# Mutating a nanobody against Anaerococcus acylphosphatase

The starting design is a 114-residue nanobody (VHH) that lies along a helix of its target, acylphosphatase from Anaerococcus, with CDR2 at one end and CDR3 at the other. Every structure and binding outcome here is computed rather than measured.

Target sequence: MKRYKILFKGRVQGVGFRYTSKVIADKLNLTGTIENLYNGDVECYIQGSEQNIDKFIQDMKNQRYIRIESIDKTQVVIMEGEMSYKIIG

Starting nanobody: QVQLQESGGGLVQAGGSLRLSCAASGSISSSDFMGWYRQAPGKQREFVAISPGDETEYAGSVKGRFTISRDNAKNTVYLQMNSLEPEDTAVYYCNVLINNDLYWGQGTQVTVSA

The predicted pose of the binder on its target:
């Protein structure tokens, strides 16, 4: 089990990104949070198996109408007891 | 538990219009996210539109052609689909996010012939 902070840059706001990430994360049994930042980026915390986190990132990249220009992924400390993936902003 | 019932699908020629409806049973707040996804044969389910309170988001391929709207008094979300193209052919699913839980309808088939 691992946790990452992921910063998505590009055309990622206003295109259903956060809601689609919730659909995918729940399908993959991942937990975390996602929110729009004021600078136009999307910040995600994602927790679960490394394999399913990699699948989540690939599935987000495969969304035809979302243009991810860059992804900054940084490993962070596991959040104990996190039970869900939430859209927080 | 919330149950979702889609209606309004069917067969239409390219350039035509359809209006999908999705009625929810149970308690839904005006601040709960309601939306539409679609799945074409052999493809992954893809985002179409969502109405999170006062904000509305669309997939780029449908922007300008599709309009999502809500009637909160009836717990119903609508998808007006104009200028339909054969590539819009899919099963359309309504969903809602309540207290961080996703609820899905059974889907309604939309078929757009050339």
């Amino acid at each position: 089990m691992k946790r990452y902070k992921i910063l998505f840059k590009g055309r990622v706001q206003g295109v259903g990104f956060r809601y689609t990430s919730k659909v995918i994360a729940d399908k993959l049994n991942l937990t975390g949070t996602i929110e729009n930042l004021y600078n136009g980026d999307v910040e995600c915390y994602i927790q679960g198996s490394e394999q399913n986190i990699d699948k989540f990132i690939q599935d987000m990249k495969n969304q035809r109408y979302i243009r991810i220009e860059s992804i900054d992924k940084t490993q962070v400390v596991i959040m104990e007891g996190e039970m869900s993936y939430k859209i927080i902003g | 538990q919330v149950q979702l019932q889609e209606s309004g699908g069917g067969l239409v020629q390219a350039g035509g219009s359809l209006r999908l409806s999705c009625a929810a049973s149970g308690s839904i707040s005006s601040s709960d996210f309601m939306g539409w996804y679609r799945q074409a044969p052999g493809k992954q389910r893809e985002f179409v539109a969502i109405s999170p309170g006062d904000e509305t988001e669309y997939a780029g391929s449908v922007k300008g052609r599709f309009t999502i709207s809500r009637d909160n008094a009836k717990n119903t979300v609508y998808l007006q689909m104009n200028s339909l193209e054969p590539e819009d052919t899919a099963v359309y699913y309504c969903n809602v996010l309540i207290n961080n839980d996703l609820y899905w309808g059974q889907g309604t088939q939309v078929t757009v012939s050339a």

Numbering runs sequentially along each chain, not by an antibody scheme. In CDR2, Glu57 meets the target's Gly14–Gly16 loop and hydrogen bonds to the Gly16 backbone, and both Glu57 and Glu55 form salt bridges with target Arg18. The nanobody's Phe33 and Ile50 rest against target Tyr19. Among its framework residues, Tyr37 hydrogen bonds to target Thr20, Phe47 covers target Val15 and Gly16, and Trp104 lies against target Val23.

In CDR3, Leu102 contacts the target's Lys22 and Val23. Nearby, Asn100 hydrogen bonds to target Lys22, Ser84 and the Tyr85 backbone while leaning on Lys86. This design is the first baseline, and each mutant is built on and compared with the best design so far.

## Mutant 1: E57Y and N100D

With E57Y in CDR2 and N100D in CDR3, the nanobody is predicted to bind more weakly. It has no reliable placement, so the explanation is an inference from the old contacts. Tyrosine lacks the charge that paired with target Arg18, and aspartate cannot donate a side-chain hydrogen bond as asparagine can. The baseline stays.

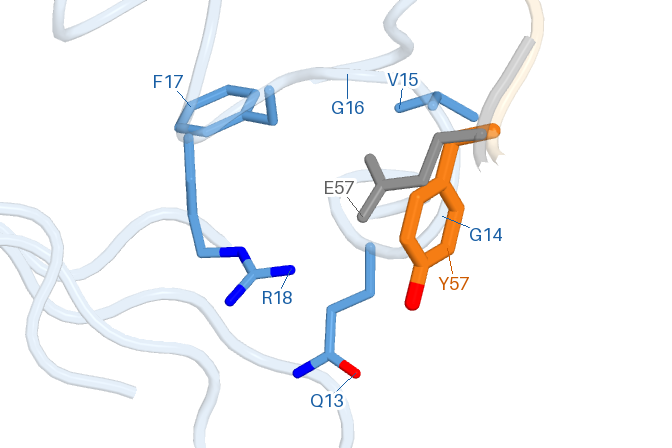
E57Y laid onto the earlier pose near target Gly14, Gly16 and Arg18, with the old side chain gray, the new one orange and target residues blue. Throughout, dashed lines are the polar contacts of just the one model drawn; the discussion ignores those that don't recur across predictions.

## Mutant 2: I28V and P52A

I28V in CDR1 and P52A in CDR2 leave predicted binding essentially unchanged. Neither original residue has a steady target contact, and nor does Val28. Ala52 just grazes target Val15, which the nanobody's Phe33 and Ile50 now reach as Phe47 lets go. Glu57 loses its salt bridge to target Arg18. The gains and losses may cancel, and neither mutation is kept.

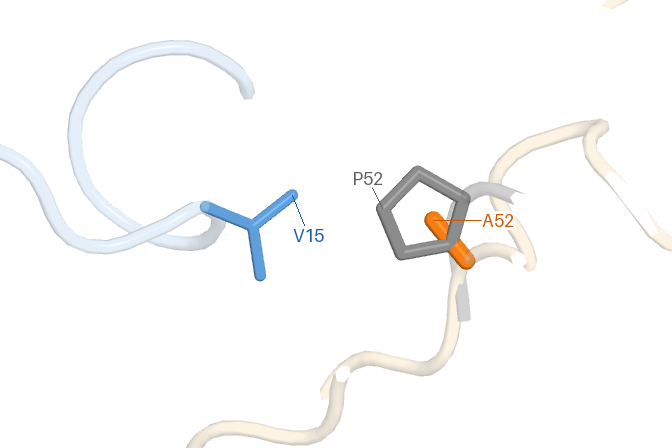
P52A beside target Val15.

## Mutant 3: E57N and N95K

Combining E57N with N95K in CDR3 gives much lower predicted affinity, and both are dropped. The pose is too uncertain to read. Asparagine is shorter than glutamate and neutral, so it may serve the target's loop and Arg18 poorly. Asn95 has no steady target contact, though a lysine there could disturb the nanobody itself.

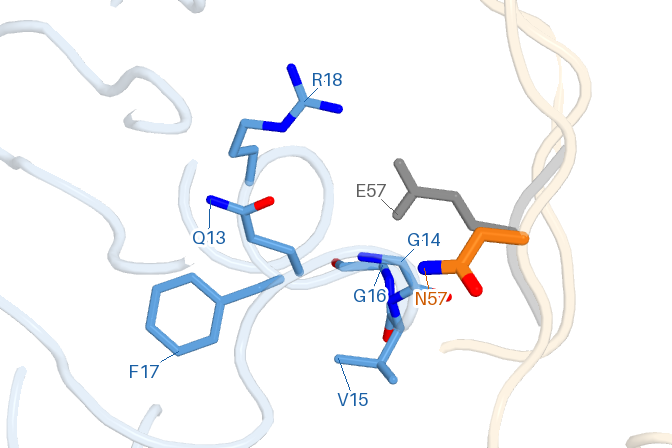
E57N laid onto the earlier pose near target Gly14, Gly16 and Arg18.

## Mutant 4: E57Q and Y58V

Predicted binding is about the same with E57Q and Y58V, both in CDR2. The nanobody shifts: Gln57 lies against target Val15 and Tyr65, while Val58 loses the tyrosine's faint contact with the target loop. The nanobody's Glu55 takes over the contact with target Gly14 and the bond to the Gly16 backbone, which may compensate. The baseline is retained.

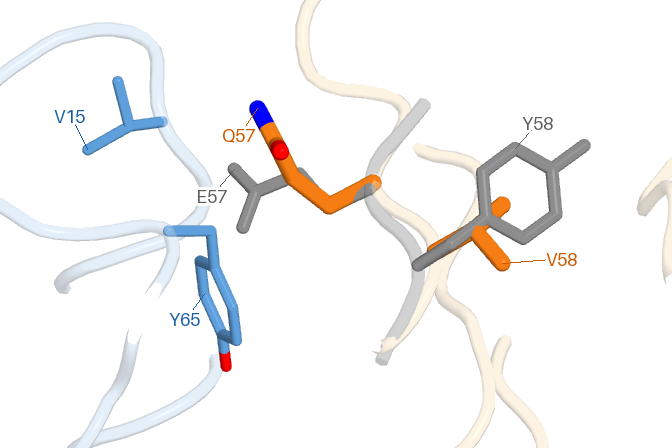
E57Q and Y58V with target Val15 and Tyr65, the old binder laid onto the new pose.

## Mutant 5: E57R and L97F

The mutant carrying E57R and the CDR3 mutation L97F is predicted to bind more weakly. No dependable pose emerges. Arginine puts a positive charge where glutamate paired with target Arg18, so repulsion is plausible. Leu97 only skims target Lys22 and Ile87, and the effect of enlarging it cannot be separated out. Both mutations are discarded.

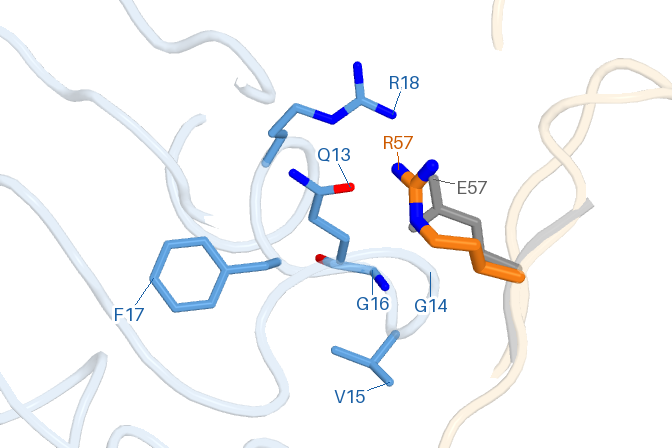
E57R laid onto the earlier pose near target Gly14, Gly16 and Arg18.

## Mutant 6: V96G and N100T

V96G and N100T, both in CDR3, reduce predicted binding and are not kept. The binding arrangement is unresolved. Val96 has no steady target contact, but glycine could loosen the CDR. Threonine branches close to the backbone and may not reproduce Asn100's hydrogen bonds to target Lys22, Ser84 and Tyr85.

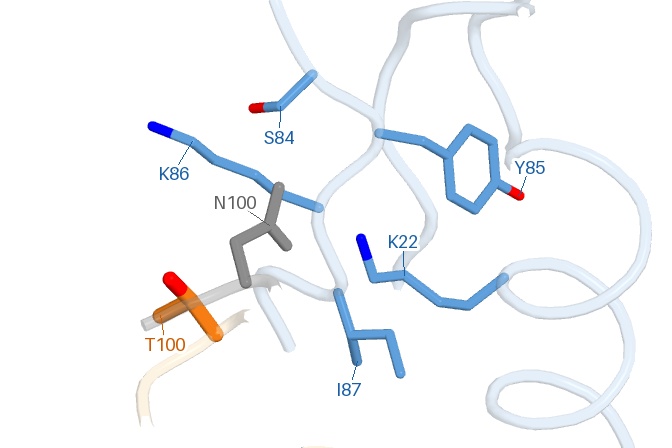
N100T with target Lys22 and Ser84 through Ile87.

## Mutant 7: E57Q and N95L

With E57Q and N95L, the nanobody is predicted to bind more tightly. Gln57 gives up the salt bridge to target Arg18, but stays against Gly14 and hydrogen bonds to the backbone of Val15 as well as Gly16. The nanobody's Glu55 gains a bond to target Tyr19, and Asn100 trades its bonds to target Ser84 and Tyr85 for one to the Ile87 backbone.

Leu95 has no steady target contact, so any contribution is presumably indirect. E57Q brought no gain alongside Y58V, which hints at a role for Leu95 without isolating it. Both mutations enter the baseline.

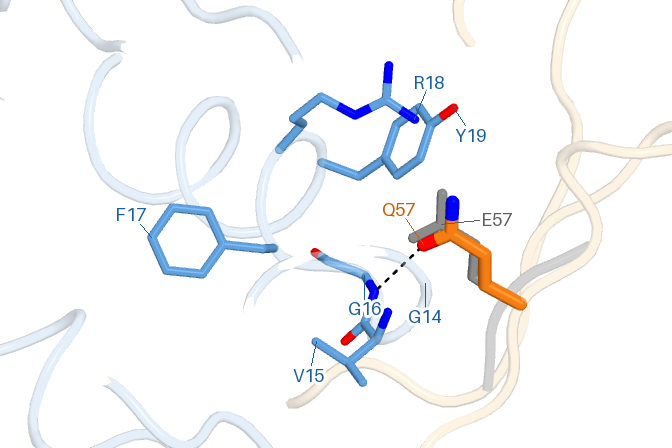
E57Q with target Gly14 through Tyr19.

## Mutant 8: Y58F and N100K

Predicted affinity is far lower for Y58F with N100K, and the baseline stands. The complex is not modelled with confidence. Phenylalanine removes only a hydroxyl from a residue that scarcely meets the target. Lysine is the likelier problem, since it brings a long, positive side chain close to target Lys22 and Lys86.

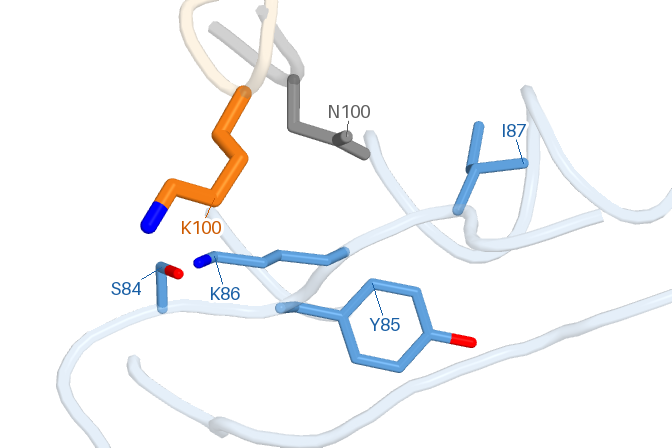
N100K laid onto the earlier pose beside target Ser84 through Ile87.

## Mutant 9: N100Q and L102N

The CDR3 pair N100Q and L102N sharply reduces predicted binding. There is no trustworthy pose to inspect. Glutamine keeps the amide but extends it by a carbon, perhaps overshooting the target's strand. Asn102 offers a polar group where leucine met target Val23 and Lys22 with a hydrophobic one. Neither is carried forward.

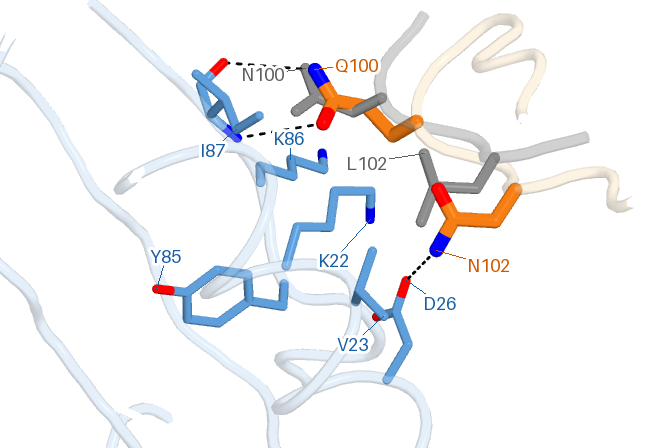
N100Q and L102N with target Lys22, Val23, Asp26 and Tyr85 through Ile87.

## Mutant 10: I50V and N100F

I50V in CDR2 together with N100F is predicted to bind much more weakly, so the baseline holds. The nanobody's position is uncertain. Valine offers less surface to target Tyr19, and a phenylalanine ring cannot replace asparagine's hydrogen bonding along the target's strand. Either could contribute.

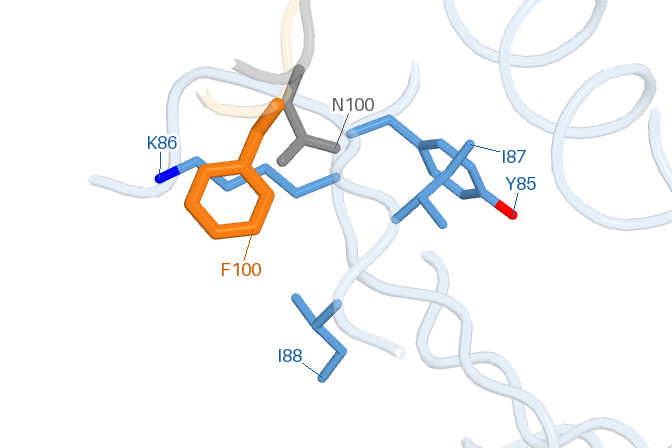
N100F beside target Tyr85 through Ile88.

## Mutant 11: Q57F and L102M

With Q57F and L102M, predicted binding is greatly reduced, and both are set aside. No convincing pose is found. Phenylalanine has no polar group for the backbone of target Val15 and Gly16, which seems the larger disruption. Methionine remains hydrophobic, though it may fit target Val23 differently from leucine.

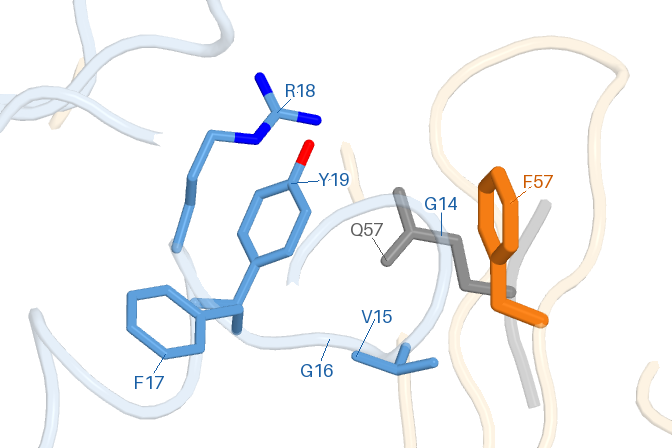
Q57F with target Gly14 through Tyr19.

## Mutant 12: P52A and Q57E

P52A with Q57E gives much higher predicted affinity. Glu57 keeps the backbone bonds to target Val15 and Gly16, restores the Arg18 salt bridge and also touches Tyr19. Ala52 settles against that same tyrosine, whereas proline had no steady contact. The nanobody's Glu55 and Leu97 lose contacts with target Tyr19, and Asn100 bonds again to target Lys22 and the Tyr85 backbone, releasing Ile87.

A carboxylate suits this site, where backbone NH groups at the start of a helix lie beside an arginine. Still, Ala52 and Glu57 were both present in mutant 2 without benefit, so the gain may depend on their setting, including Leu95. This mutant becomes the baseline.

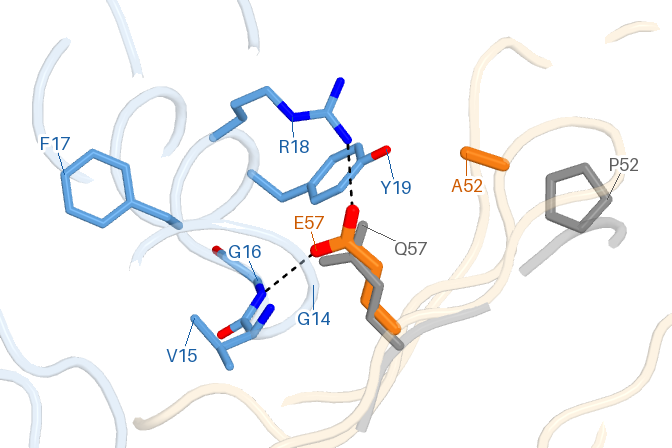
Q57E and P52A with target Gly14 through Tyr19.

## Mutant 13: E57Y and L97P

The combination of E57Y and L97P is predicted to bind far more weakly and is not adopted. Its pose is unreliable. Tyrosine removes the carboxylate that engages the target's loop and Arg18. Leu97 only brushes target Lys22, but proline could distort the CDR3 backbone.

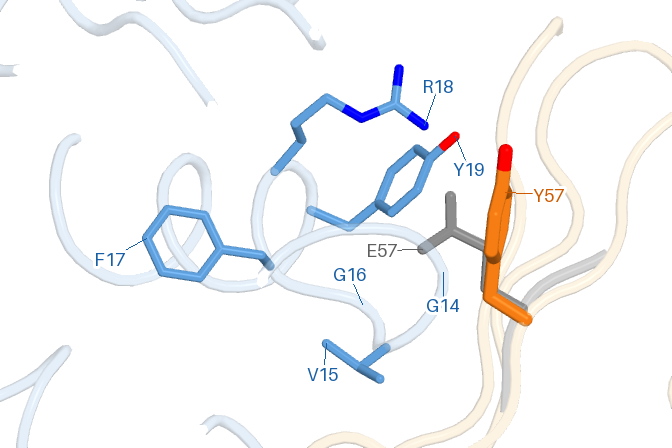
E57Y laid onto the earlier pose near target Gly14 through Tyr19.

## Mutant 14: E57Y and N100D

On the current baseline, E57Y and N100D lower predicted affinity substantially. This time the contacts can be read. Tyr57 still touches target Gly14 and Tyr19, but loses the loop backbone bonds and has a hydrogen bond to Arg18 in place of the salt bridge.

Asp100 keeps its backbone bond to target Lys22 and its contact with Lys86, but loses the other bonds to Lys22 and Tyr85. Negative charge alone seems insufficient beside these lysines. The baseline stays.

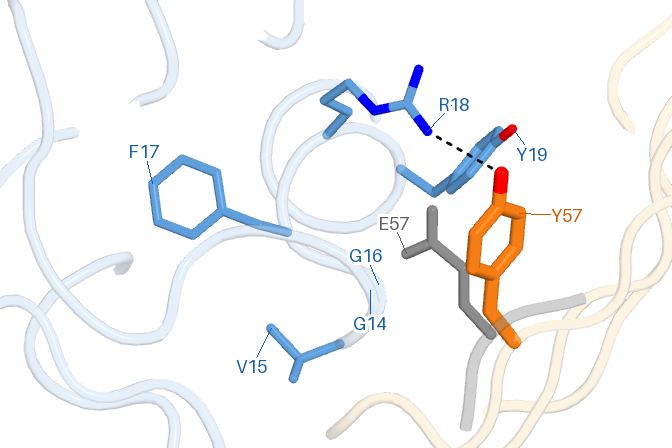
E57Y with target Gly14 through Tyr19.

## Mutant 15: I50L and E57S

Predicted binding is much reduced by I50L with E57S. Leu50 preserves the contact with target Tyr19. Ser57 retains only the contact with target Gly14, losing Tyr19, the backbone bonds and the salt bridge. That points to serine being too short and uncharged, although its effect is not isolated. Neither mutation is kept.

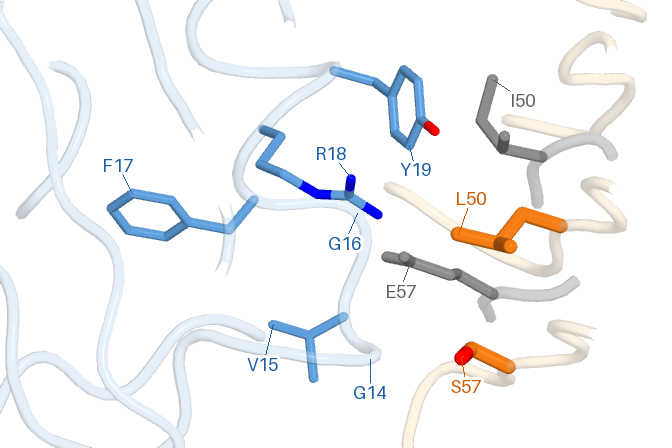
E57S and I50L with target Gly14 through Tyr19.

## Mutant 16: E57S and N100S

With E57S and N100S, the nanobody is predicted to bind much more weakly, leaving the baseline in place. It has no well-defined pose. Serine can hydrogen bond, but probably lacks the reach to engage target Arg18 from CDR2 or to bridge target Lys22 and Tyr85 from CDR3.

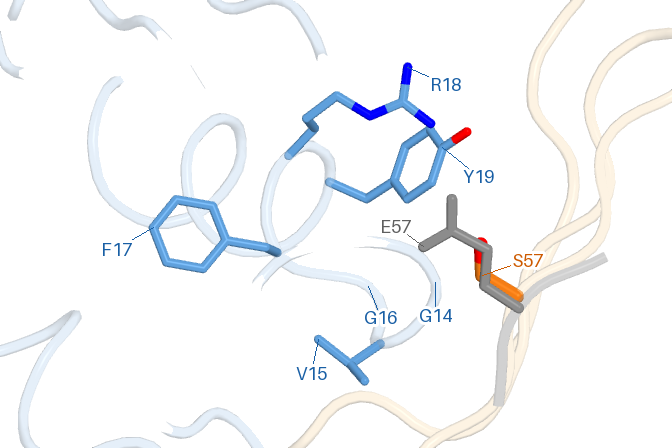
E57S with target Gly14 through Tyr19.

## Mutant 17: I50V and L102Y

I50V paired with L102Y has far lower predicted affinity. Val50 still meets target Tyr19. Tyr102 keeps leucine's contacts and adds hydrogen bonds to target Asp26 and the Lys22 backbone, while Asn100 loses its bond to the target's Tyr85 backbone. The contacts do not readily explain so large a drop, and both mutations are dropped.

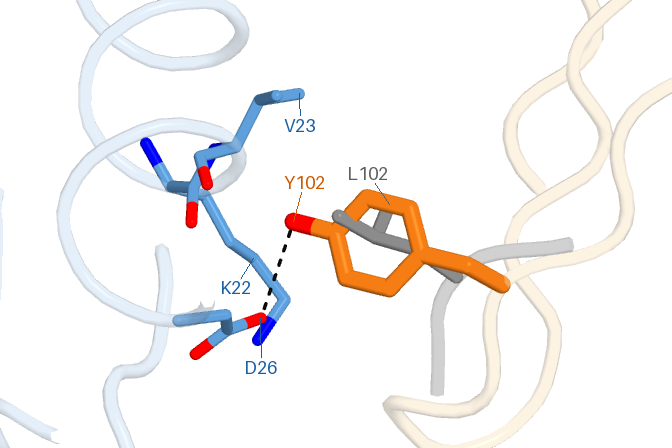
L102Y with target Lys22, Val23 and Asp26.

## Mutant 18: F33L and N100Y

F33L in CDR1 and N100Y greatly reduce predicted binding, so neither is retained. The placement is again doubtful. Leucine removes an aromatic ring from beside target Tyr19, and tyrosine may be too bulky for asparagine's spot between target Lys22 and the strand.

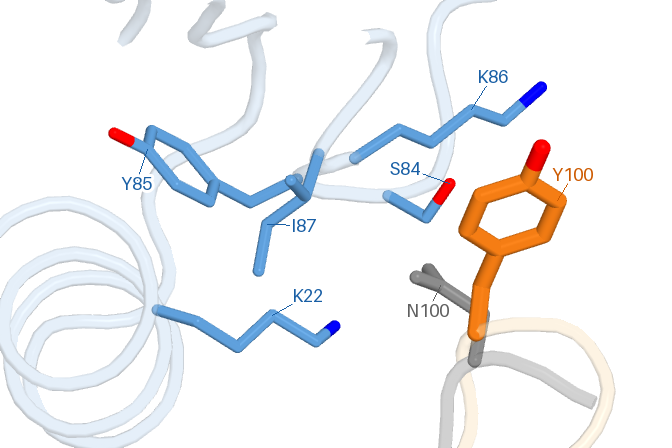
N100Y with target Lys22 and Ser84 through Ile87.

## The resulting design

Mutant 12 is the best design overall: QVQLQESGGGLVQAGGSLRLSCAASGSISSSDFMGWYRQAPGKQREFVAISAGDETEYAGSVKGRFTISRDNAKNTVYLQMNSLEPEDTAVYYCLVLINNDLYWGQGTQVTVSA

It differs from the start only by P52A and N95L, since position 57 returns to glutamate. It is predicted to bind much more tightly than the starting nanobody, with moderate confidence in the modelled interface.

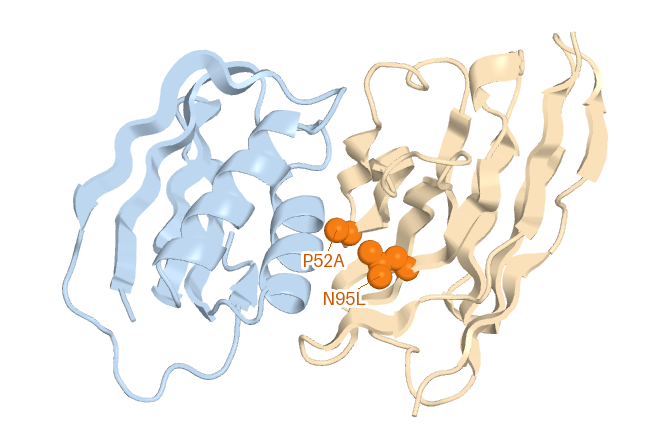
The whole final complex, with the target pale blue, the binder pale orange and side chains that differ from the start as orange spheres.

## What this target wants from a binder

The predictions favor glutamate at nanobody position 57, where it can accept hydrogen bonds from the target's Val15 and Gly16 backbone and pair with Arg18. Glutamine is tolerated. At position 100 they favor asparagine, a compact donor and acceptor linking target Lys22 to the strand at Tyr85.

Between these polar anchors, the favored surface is largely hydrophobic. The nanobody's Phe33, Ile50 and Ala52 meet target Tyr19, Phe47 covers the target loop, and Leu102 and Trp104 meet target Val23. Ala52 is best supported in combination with Leu95, which has no steady target contact. The framework adds hydrogen bonds, from Tyr37 to target Thr20 and from Arg38, Glu46 and Ser61 to target Tyr65. Its Arg38 and Lys43 lie near target Arg64, a possible repulsion that remains untested.

The predictions argue against short, aromatic or positive side chains at 57, and against every replacement tried at 50, 100 and 102. Because all mutations came in pairs, these are trends rather than isolated effects. Preserving the hydrogen bonds at both anchors looks more promising than simply adding contacts.